Engineer: The target is MntR, the manganese transport regulator from Bacillota: MKLTAGKLRYLMTVDGLQGSLPKVRCIDVAVQLGISRASVCKMLSSLSREGLLEQLPDKSLHITPLGCQMTEQYAQQYQKLYPVFHQMGLSEFDAQECVMALLSQLSEQTLKNVCACFTPQASSLSA

The starting binder is a nanobody, numbered sequentially along its chain: QVQLQESGGGLVQAGGSLRLSCAASGRISNLREMGWYRQAPGKERELVATITVFGFTYYADSVRGRFTIARDNAKNTVYLQMNSLNPEDTAVYYCNARRWDRSSEEHYYYWGQGTQVTVSS

Co-folded model of the target and the binder:
Amino acid sequence: MKLTAGKLRYLMTVDGLQGSLPKVRCIDVAVQLGISRASVCKMLSSLSREGLLEQLPDKSLHITPLGCQMTEQYAQQYQKLYPVFHQMGLSEFDAQECVMALLSQLSEQTLKNVCACFTPQASSLSA
Amino acid sequence: QVQLQESGGGLVQAGGSLRLSCAASGRISNLREMGWYRQAPGKERELVATITVFGFTYYADSVRGRFTIARDNAKNTVYLQMNSLNPEDTAVYYCNARRWDRSSEEHYYYWGQGTQVTVSS
């Protein structure tokens, strides 16, 4: 399953807030993203229909095991790719934007191959 | 098992700055967000700031604009830059991290021992 950049950002926001707040609601996500509550709740409903998060009767949001698995997968890839772009001299914001674009568009195998191409080689050359 | 070690606390005058560090060791692959909580005498532990592996940050209202959280994923270390400190920021600051375990489908939370920050008038 491959997520659009928008869905990935929303899912990652819920995941991060779930670890930071005792109870995550649509308003908490809206404040974090700086957008309307209505827009956030529409996207969160879409993610719920895809089985990536659920809303409990008390209106709290919980990321599902599938959602956790997907965010873990993307997080691992991000950790490998971000230093590559930042070390190129990009700002933190631009480096993050580059990585998020790659994560949303590239296959898992292509991402693995890209990470291998940018393995730091400077120390081996100096030997 | 994840171990978290804080450093950088101390005594500072109001208006001053401090930078806290927290290094994670042990089973540190696949940590999710890391962050800082604080506990002042006689008060409950409260969230200060968190940062995900993706660089998304969350700040408590009381510190937004004065504190900055940053994360070095290569070193599994999180930093808290605290500027414009006031006496109300006096507390023990605790590093925190969350890990999701795929096999148990459970979240696990880890805490450091804490570092004292004291802001004098």

Analyst: Every structure and change in binding here is computed, not measured.

Engineer: The binder's F54, in CDR2, rests against the target's M12, Y74, A75 and Y78. F54→A would impair recognition of the target. True?

Analyst: True, recognition is predicted to suffer. Alanine still reaches M12 and Y78, with a backbone hydrogen bond to Y78, but loses Y74 and A75. A methyl group probably cannot fill this hydrophobic patch as a ring does.

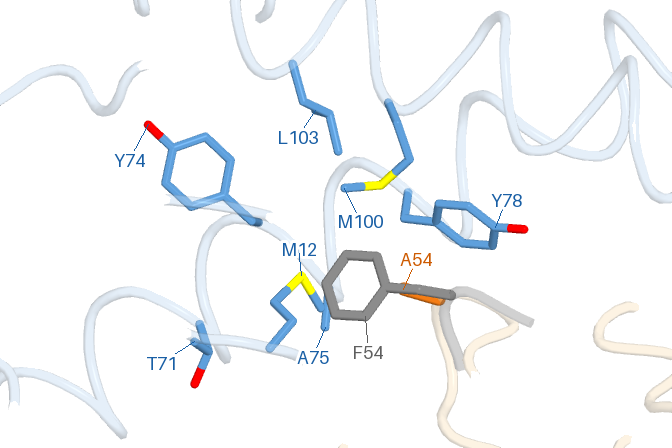
F54→A near target M12, Y74, A75 and Y78, with the old side chain gray, the new one orange and target residues blue. Only one of the repeated predictions is pictured each time, with dashes for its possible hydrogen bonds; the text follows the consensus of the predictions, so the two can differ.

Engineer: In CDR3, R98 forms a salt bridge with target D15, and R102 lies against target Q69. What's the binding outcome of R98→T and R102→Y, together with F54→S?

Analyst: A predicted reduction. The binder shifts to another pose, where S54 only grazes target R9, M12 and T13, and neither T98 nor Y102 keeps a stable contact. Losing both the ring and the salt bridge may be responsible.

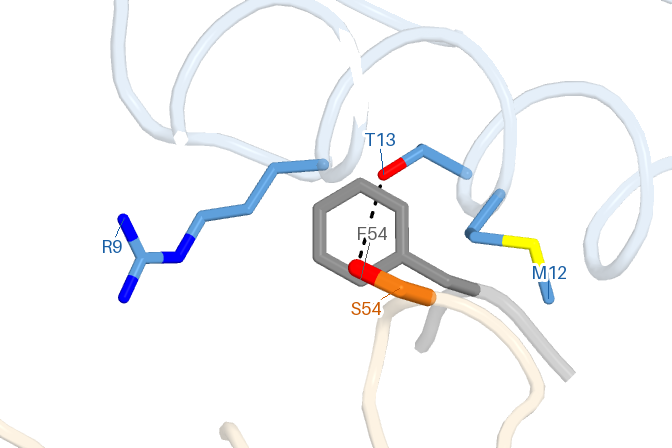
F54→S near target R9, M12 and T13, with the old binder overlaid on the new pose.

Engineer: In CDR1, N30 hydrogen-bonds to target E72 and Q76, and E33 touches target G19. CDR3's W100 covers target C68, Q69 and E72. Would N30→D, E33→T and W100→S hurt how this binder sticks?

Analyst: Yes, they're predicted to hurt badly, and no reliable pose emerges. Serine gives up tryptophan's broad surface, and aspartate brings negative charge near E72, but I can't separate their effects.

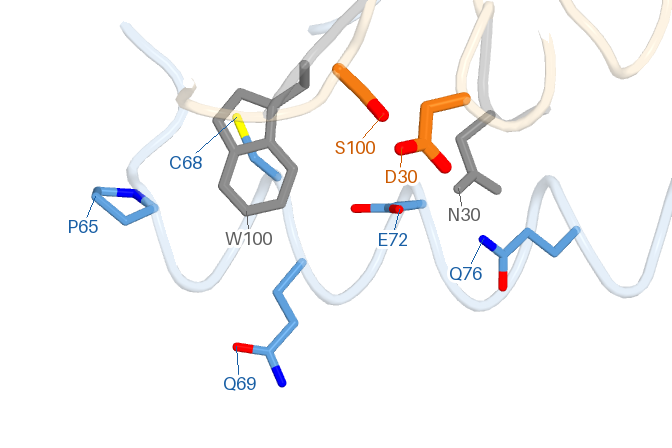
W100→S and N30→D overlaid on the earlier pose, near target C68, Q69, E72 and Q76.

Engineer: Take those same N30 and W100 contacts, and R98's bridge to D15. Does combining N30→T, R98→K and W100→I improve binding, or is it a liability?

Analyst: It's a severe liability in the prediction, which leaves the binder's placement uncertain. Lysine keeps the charge but may not reproduce arginine's hydrogen bonds, which include one to D15's backbone. The smaller side chain at 100 could matter just as much.

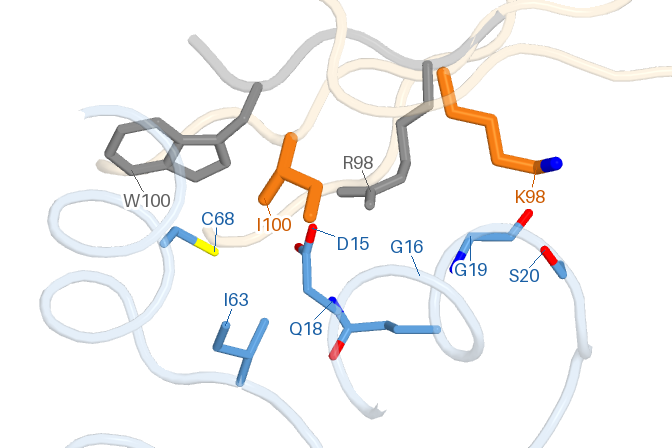
W100→I and R98→K overlaid on the earlier pose, near target D15, G19 and C68.

Engineer: CDR1's R32 pairs with target D15 and hydrogen-bonds to T71 and the C68 backbone. CDR2's Y58 leans on target L17 and L21. Would R32→K and Y58→E, with N30→F beside E72, strengthen the grip?

Analyst: No, the predicted grip is far weaker, without a dependable pose. Lysine probably cannot span all of arginine's partners, and glutamate is a poor match for two leucines. Any of the three could contribute.

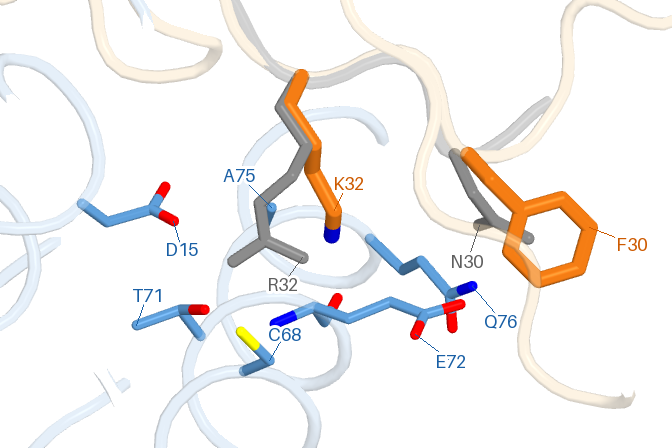
R32→K and N30→F overlaid on the earlier pose, near target D15, C68, T71 and E72.

Engineer: Back to the ring between target M12 and Y78. F54→R alone would impair recognition. True?

Analyst: True, and the predicted loss is large, with no convincing pose. Arginine has bulk, but burying its charge in a hydrophobic patch is probably costlier than leaving the space underfilled with alanine.

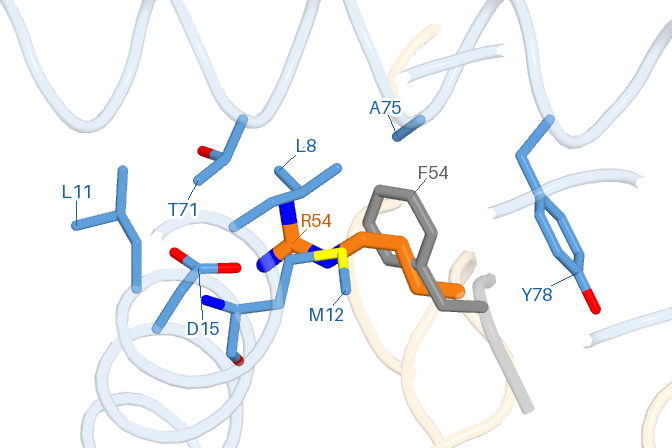
F54→R overlaid on the earlier pose, near target M12, A75 and Y78.

Engineer: CDR3's E105 touches target P65. What's the outcome of E105→Y, with R32→G at the D15 bridge and F54→L in the hydrophobic patch?

Analyst: A steep predicted reduction, and the binder finds no settled position. Glycine removes all of R32's side-chain bonds, which may be enough, so this doesn't tell us whether leucine alone could replace F54.

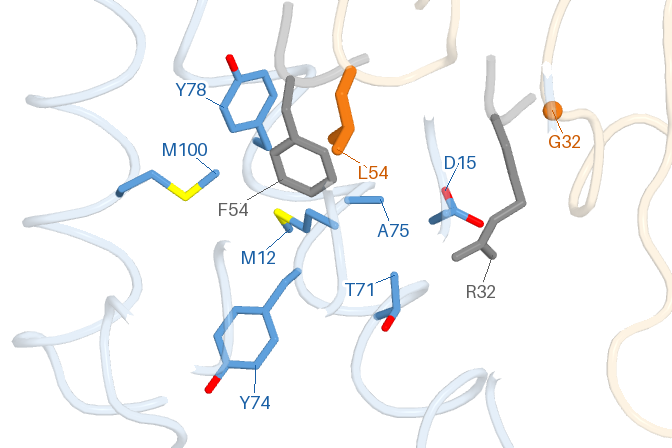
F54→L and R32→G near target M12, D15, T71 and Y78.

Engineer: E33 sits by target G19 and E105 by P65, while CDR3's H107 just brushes target Q18 and C68. Would E33→H, E105→G and H107→N hurt binding?

Analyst: Yes, they're predicted to hurt greatly, leaving no trustworthy pose. The original contacts are modest and don't explain so large a loss.

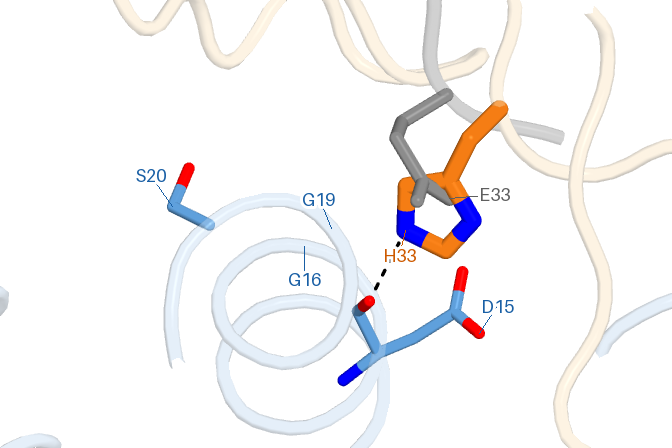
E33→H near target D15, G16, G19 and S20.

Engineer: R98 binds both the side chain and backbone of target D15, and lies against G19. Does R98→F alone improve binding, or is it a liability?

Analyst: It's a major predicted liability, with the pose unresolved. Phenylalanine offers neither charge nor a side-chain hydrogen-bond donor, which suggests that pairing with D15 helps anchor the binder.

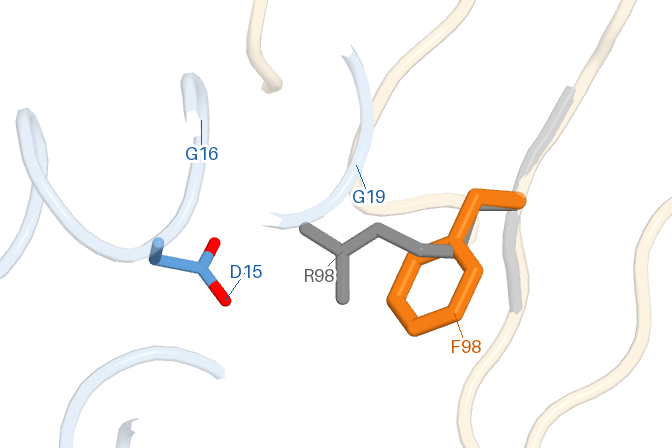
R98→F overlaid on the earlier pose, near target D15, G16 and G19.

Engineer: E33 touches target G19, CDR2's T52 skims G16, and Y58 meets L17 and L21. Would E33→Q, T52→N and Y58→V strengthen the grip?

Analyst: Yes, predicted binding strengthens, and this becomes the working design. Q33 hydrogen-bonds to the G16 backbone, N52 reaches target M12, and V58 keeps L17. The binder's framework Y37 also gains a bond to the G19 backbone. Glutamine can donate a hydrogen bond where glutamate cannot, which may help, though the three share the credit.

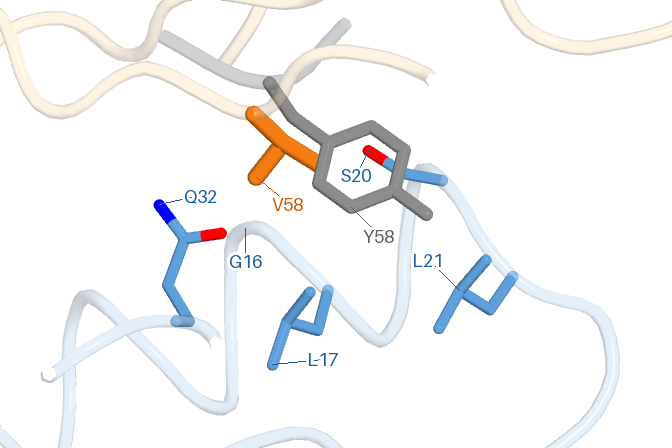
Y58→V near target G16, L17, L21 and Q32.

Engineer: CDR2's G55 makes only glancing contact with target Q96. G55→H would impair recognition. True?

Analyst: Not true; recognition is predicted to improve, so H55 joins the working design. It hydrogen-bonds to target Y78 and nestles against Y78 and Y82, while the binder's R32 gains a salt bridge to E72. A polar ring likely suits these tyrosines, filling space that glycine leaves empty.

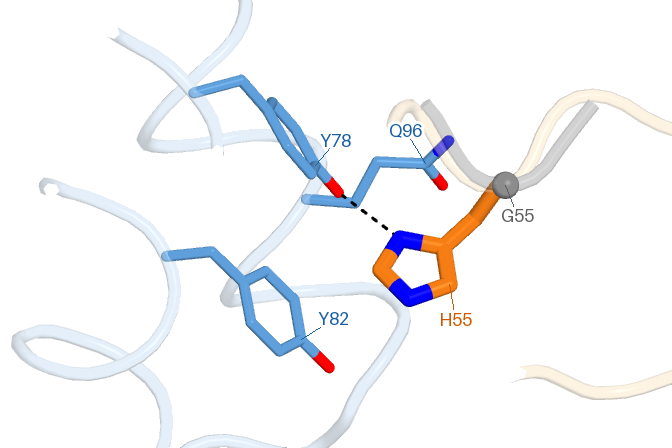
G55→H near target Y78, Y82 and Q96.

Engineer: CDR1's S29 has no lasting contact, N30 now only grazes target E72 and Q76, and V58 lies on G16, L17 and Q32. What's the outcome of S29→G, N30→D and V58→N?

Analyst: No meaningful shift is predicted, so the working design stays. G29 remains uninvolved, and D30 brushes target Q76 and Q79. N58 gives up G16 and L17 but hydrogen-bonds to Q32, perhaps an even trade.

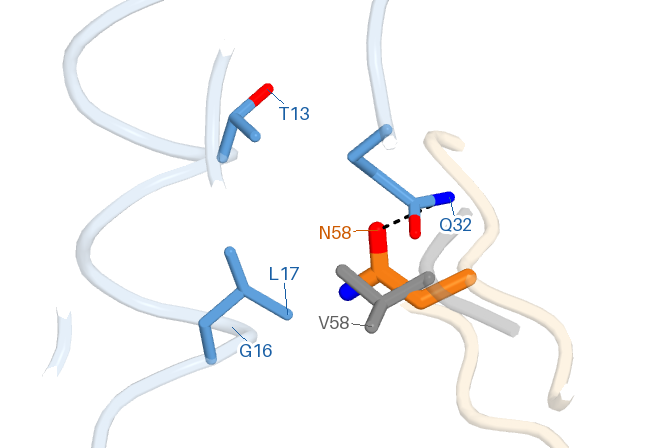
V58→N near target T13, G16, L17 and Q32.

Engineer: Y59, in CDR2, hydrogen-bonds to target Q32 through its backbone. Would Y59→R hurt how the binder sticks?

Analyst: No, it should help, according to the prediction, and it is carried forward. Arginine keeps the same backbone bond and adds no new contact, so the contacts don't explain the gain.

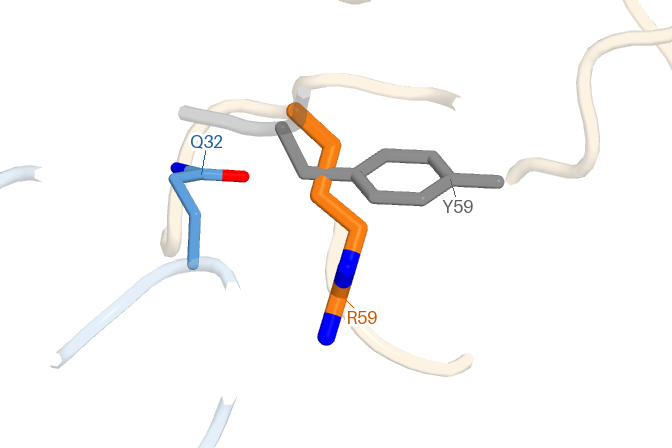
Y59→R near target Q32.

Engineer: R32 now bridges target D15 and E72. F54 fills the patch around M12 and Y78, and CDR2's F56 covers target L8, R9, M12 and M100. Does combining R32→Y, F54→S and F56→I improve binding, or is it a liability?

Analyst: It's a heavy predicted liability, and no credible pose remains. Removing the charge at 32 and both CDR2 phenylalanines probably undermines polar and hydrophobic anchoring at once.

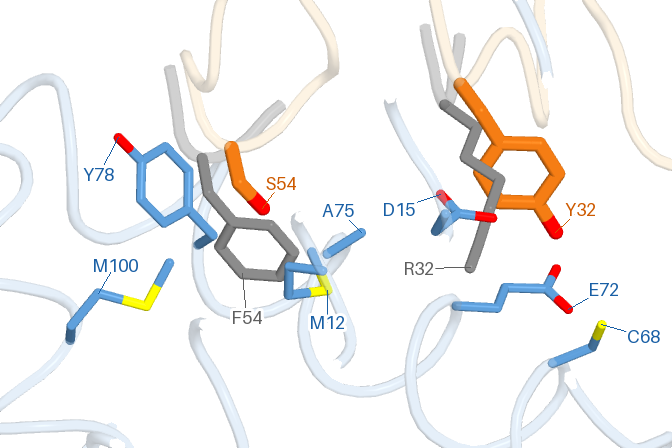
F54→S and R32→Y near target M12, D15, E72 and Y78.

Engineer: At this point N30 hydrogen-bonds to target Q79, N52 touches M12, and V58 contacts G16, L17 and Q32. Would N30→Y, N52→T and V58→F strengthen the grip?

Analyst: Yes, the modelled grip strengthens, making this the working design. Y30 lies against target E72 and A75, and F58 adds T13 to valine's contacts. The restored T52 just skims G16. The binder's Q33 gains a hydrogen bond to S20, though R32 loses its bridge to E72. The two new rings plausibly cover more helix surface, but neither is tested alone.

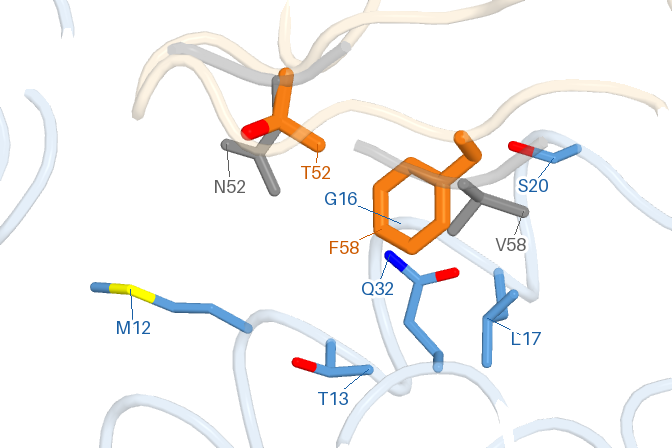
V58→F and N52→T near target M12, T13, G16, L17 and Q32.

Engineer: Q33 fits against target G16 and G19, hydrogen-bonding to the G16 backbone and to S20. Q33→Y would impair recognition. True?

Analyst: True, predicted recognition declines, so glutamine stays. Tyrosine bonds to the G19 backbone but loses G16 and S20. Nearby, the binder's Y37 loses its bond to the S20 backbone, and F58 loses T13. The ring is probably too bulky here and disturbs its neighbors.

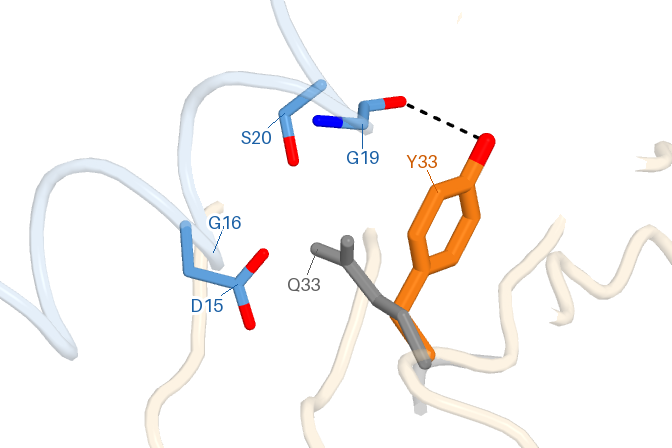
Q33→Y near target D15, G16, G19 and S20.

Engineer: Which design comes out best overall?

Analyst: The one carrying N30→Y, E33→Q, G55→H, Y58→F and Y59→R relative to the start. It is predicted to bind far better, with a confidently modelled interface: QVQLQESGGGLVQAGGSLRLSCAASGRISYLRQMGWYRQAPGKERELVATITVFHFTFRADSVRGRFTIARDNAKNTVYLQMNSLNPEDTAVYYCNARRWDRSSEEHYYYWGQGTQVTVSS

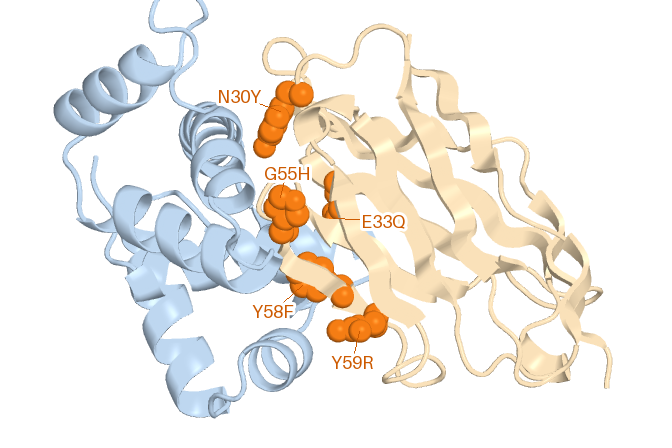
The final complex, with the target pale blue, the binder pale orange and side chains that differ from the start as orange spheres.

Engineer: What does this target want from a binder?

Analyst: The predictions favor an aromatic CDR2 beside a positively charged anchor. The binder's F54 fills the patch formed by target M12, Y74, A75 and Y78, with F56 alongside on M12 and M100, and a polar ring at 55 meets Y78 and Y82. Arginines at binder positions 32 and 98 pair with target D15, although only 98 is tested alone.

Around that core, they favor a slim hydrogen-bond donor such as glutamine at 33, facing target G16 and S20, and arginine at 59, for unclear reasons. Rings at 30 and 58 and the retained W100 cover more of the target's helices, but their evidence comes from combined substitutions, and 58 accommodates several side chains. The predictions argue against shrinking F54 or putting a charge there, giving up the arginines at D15, or crowding position 33 with a large ring.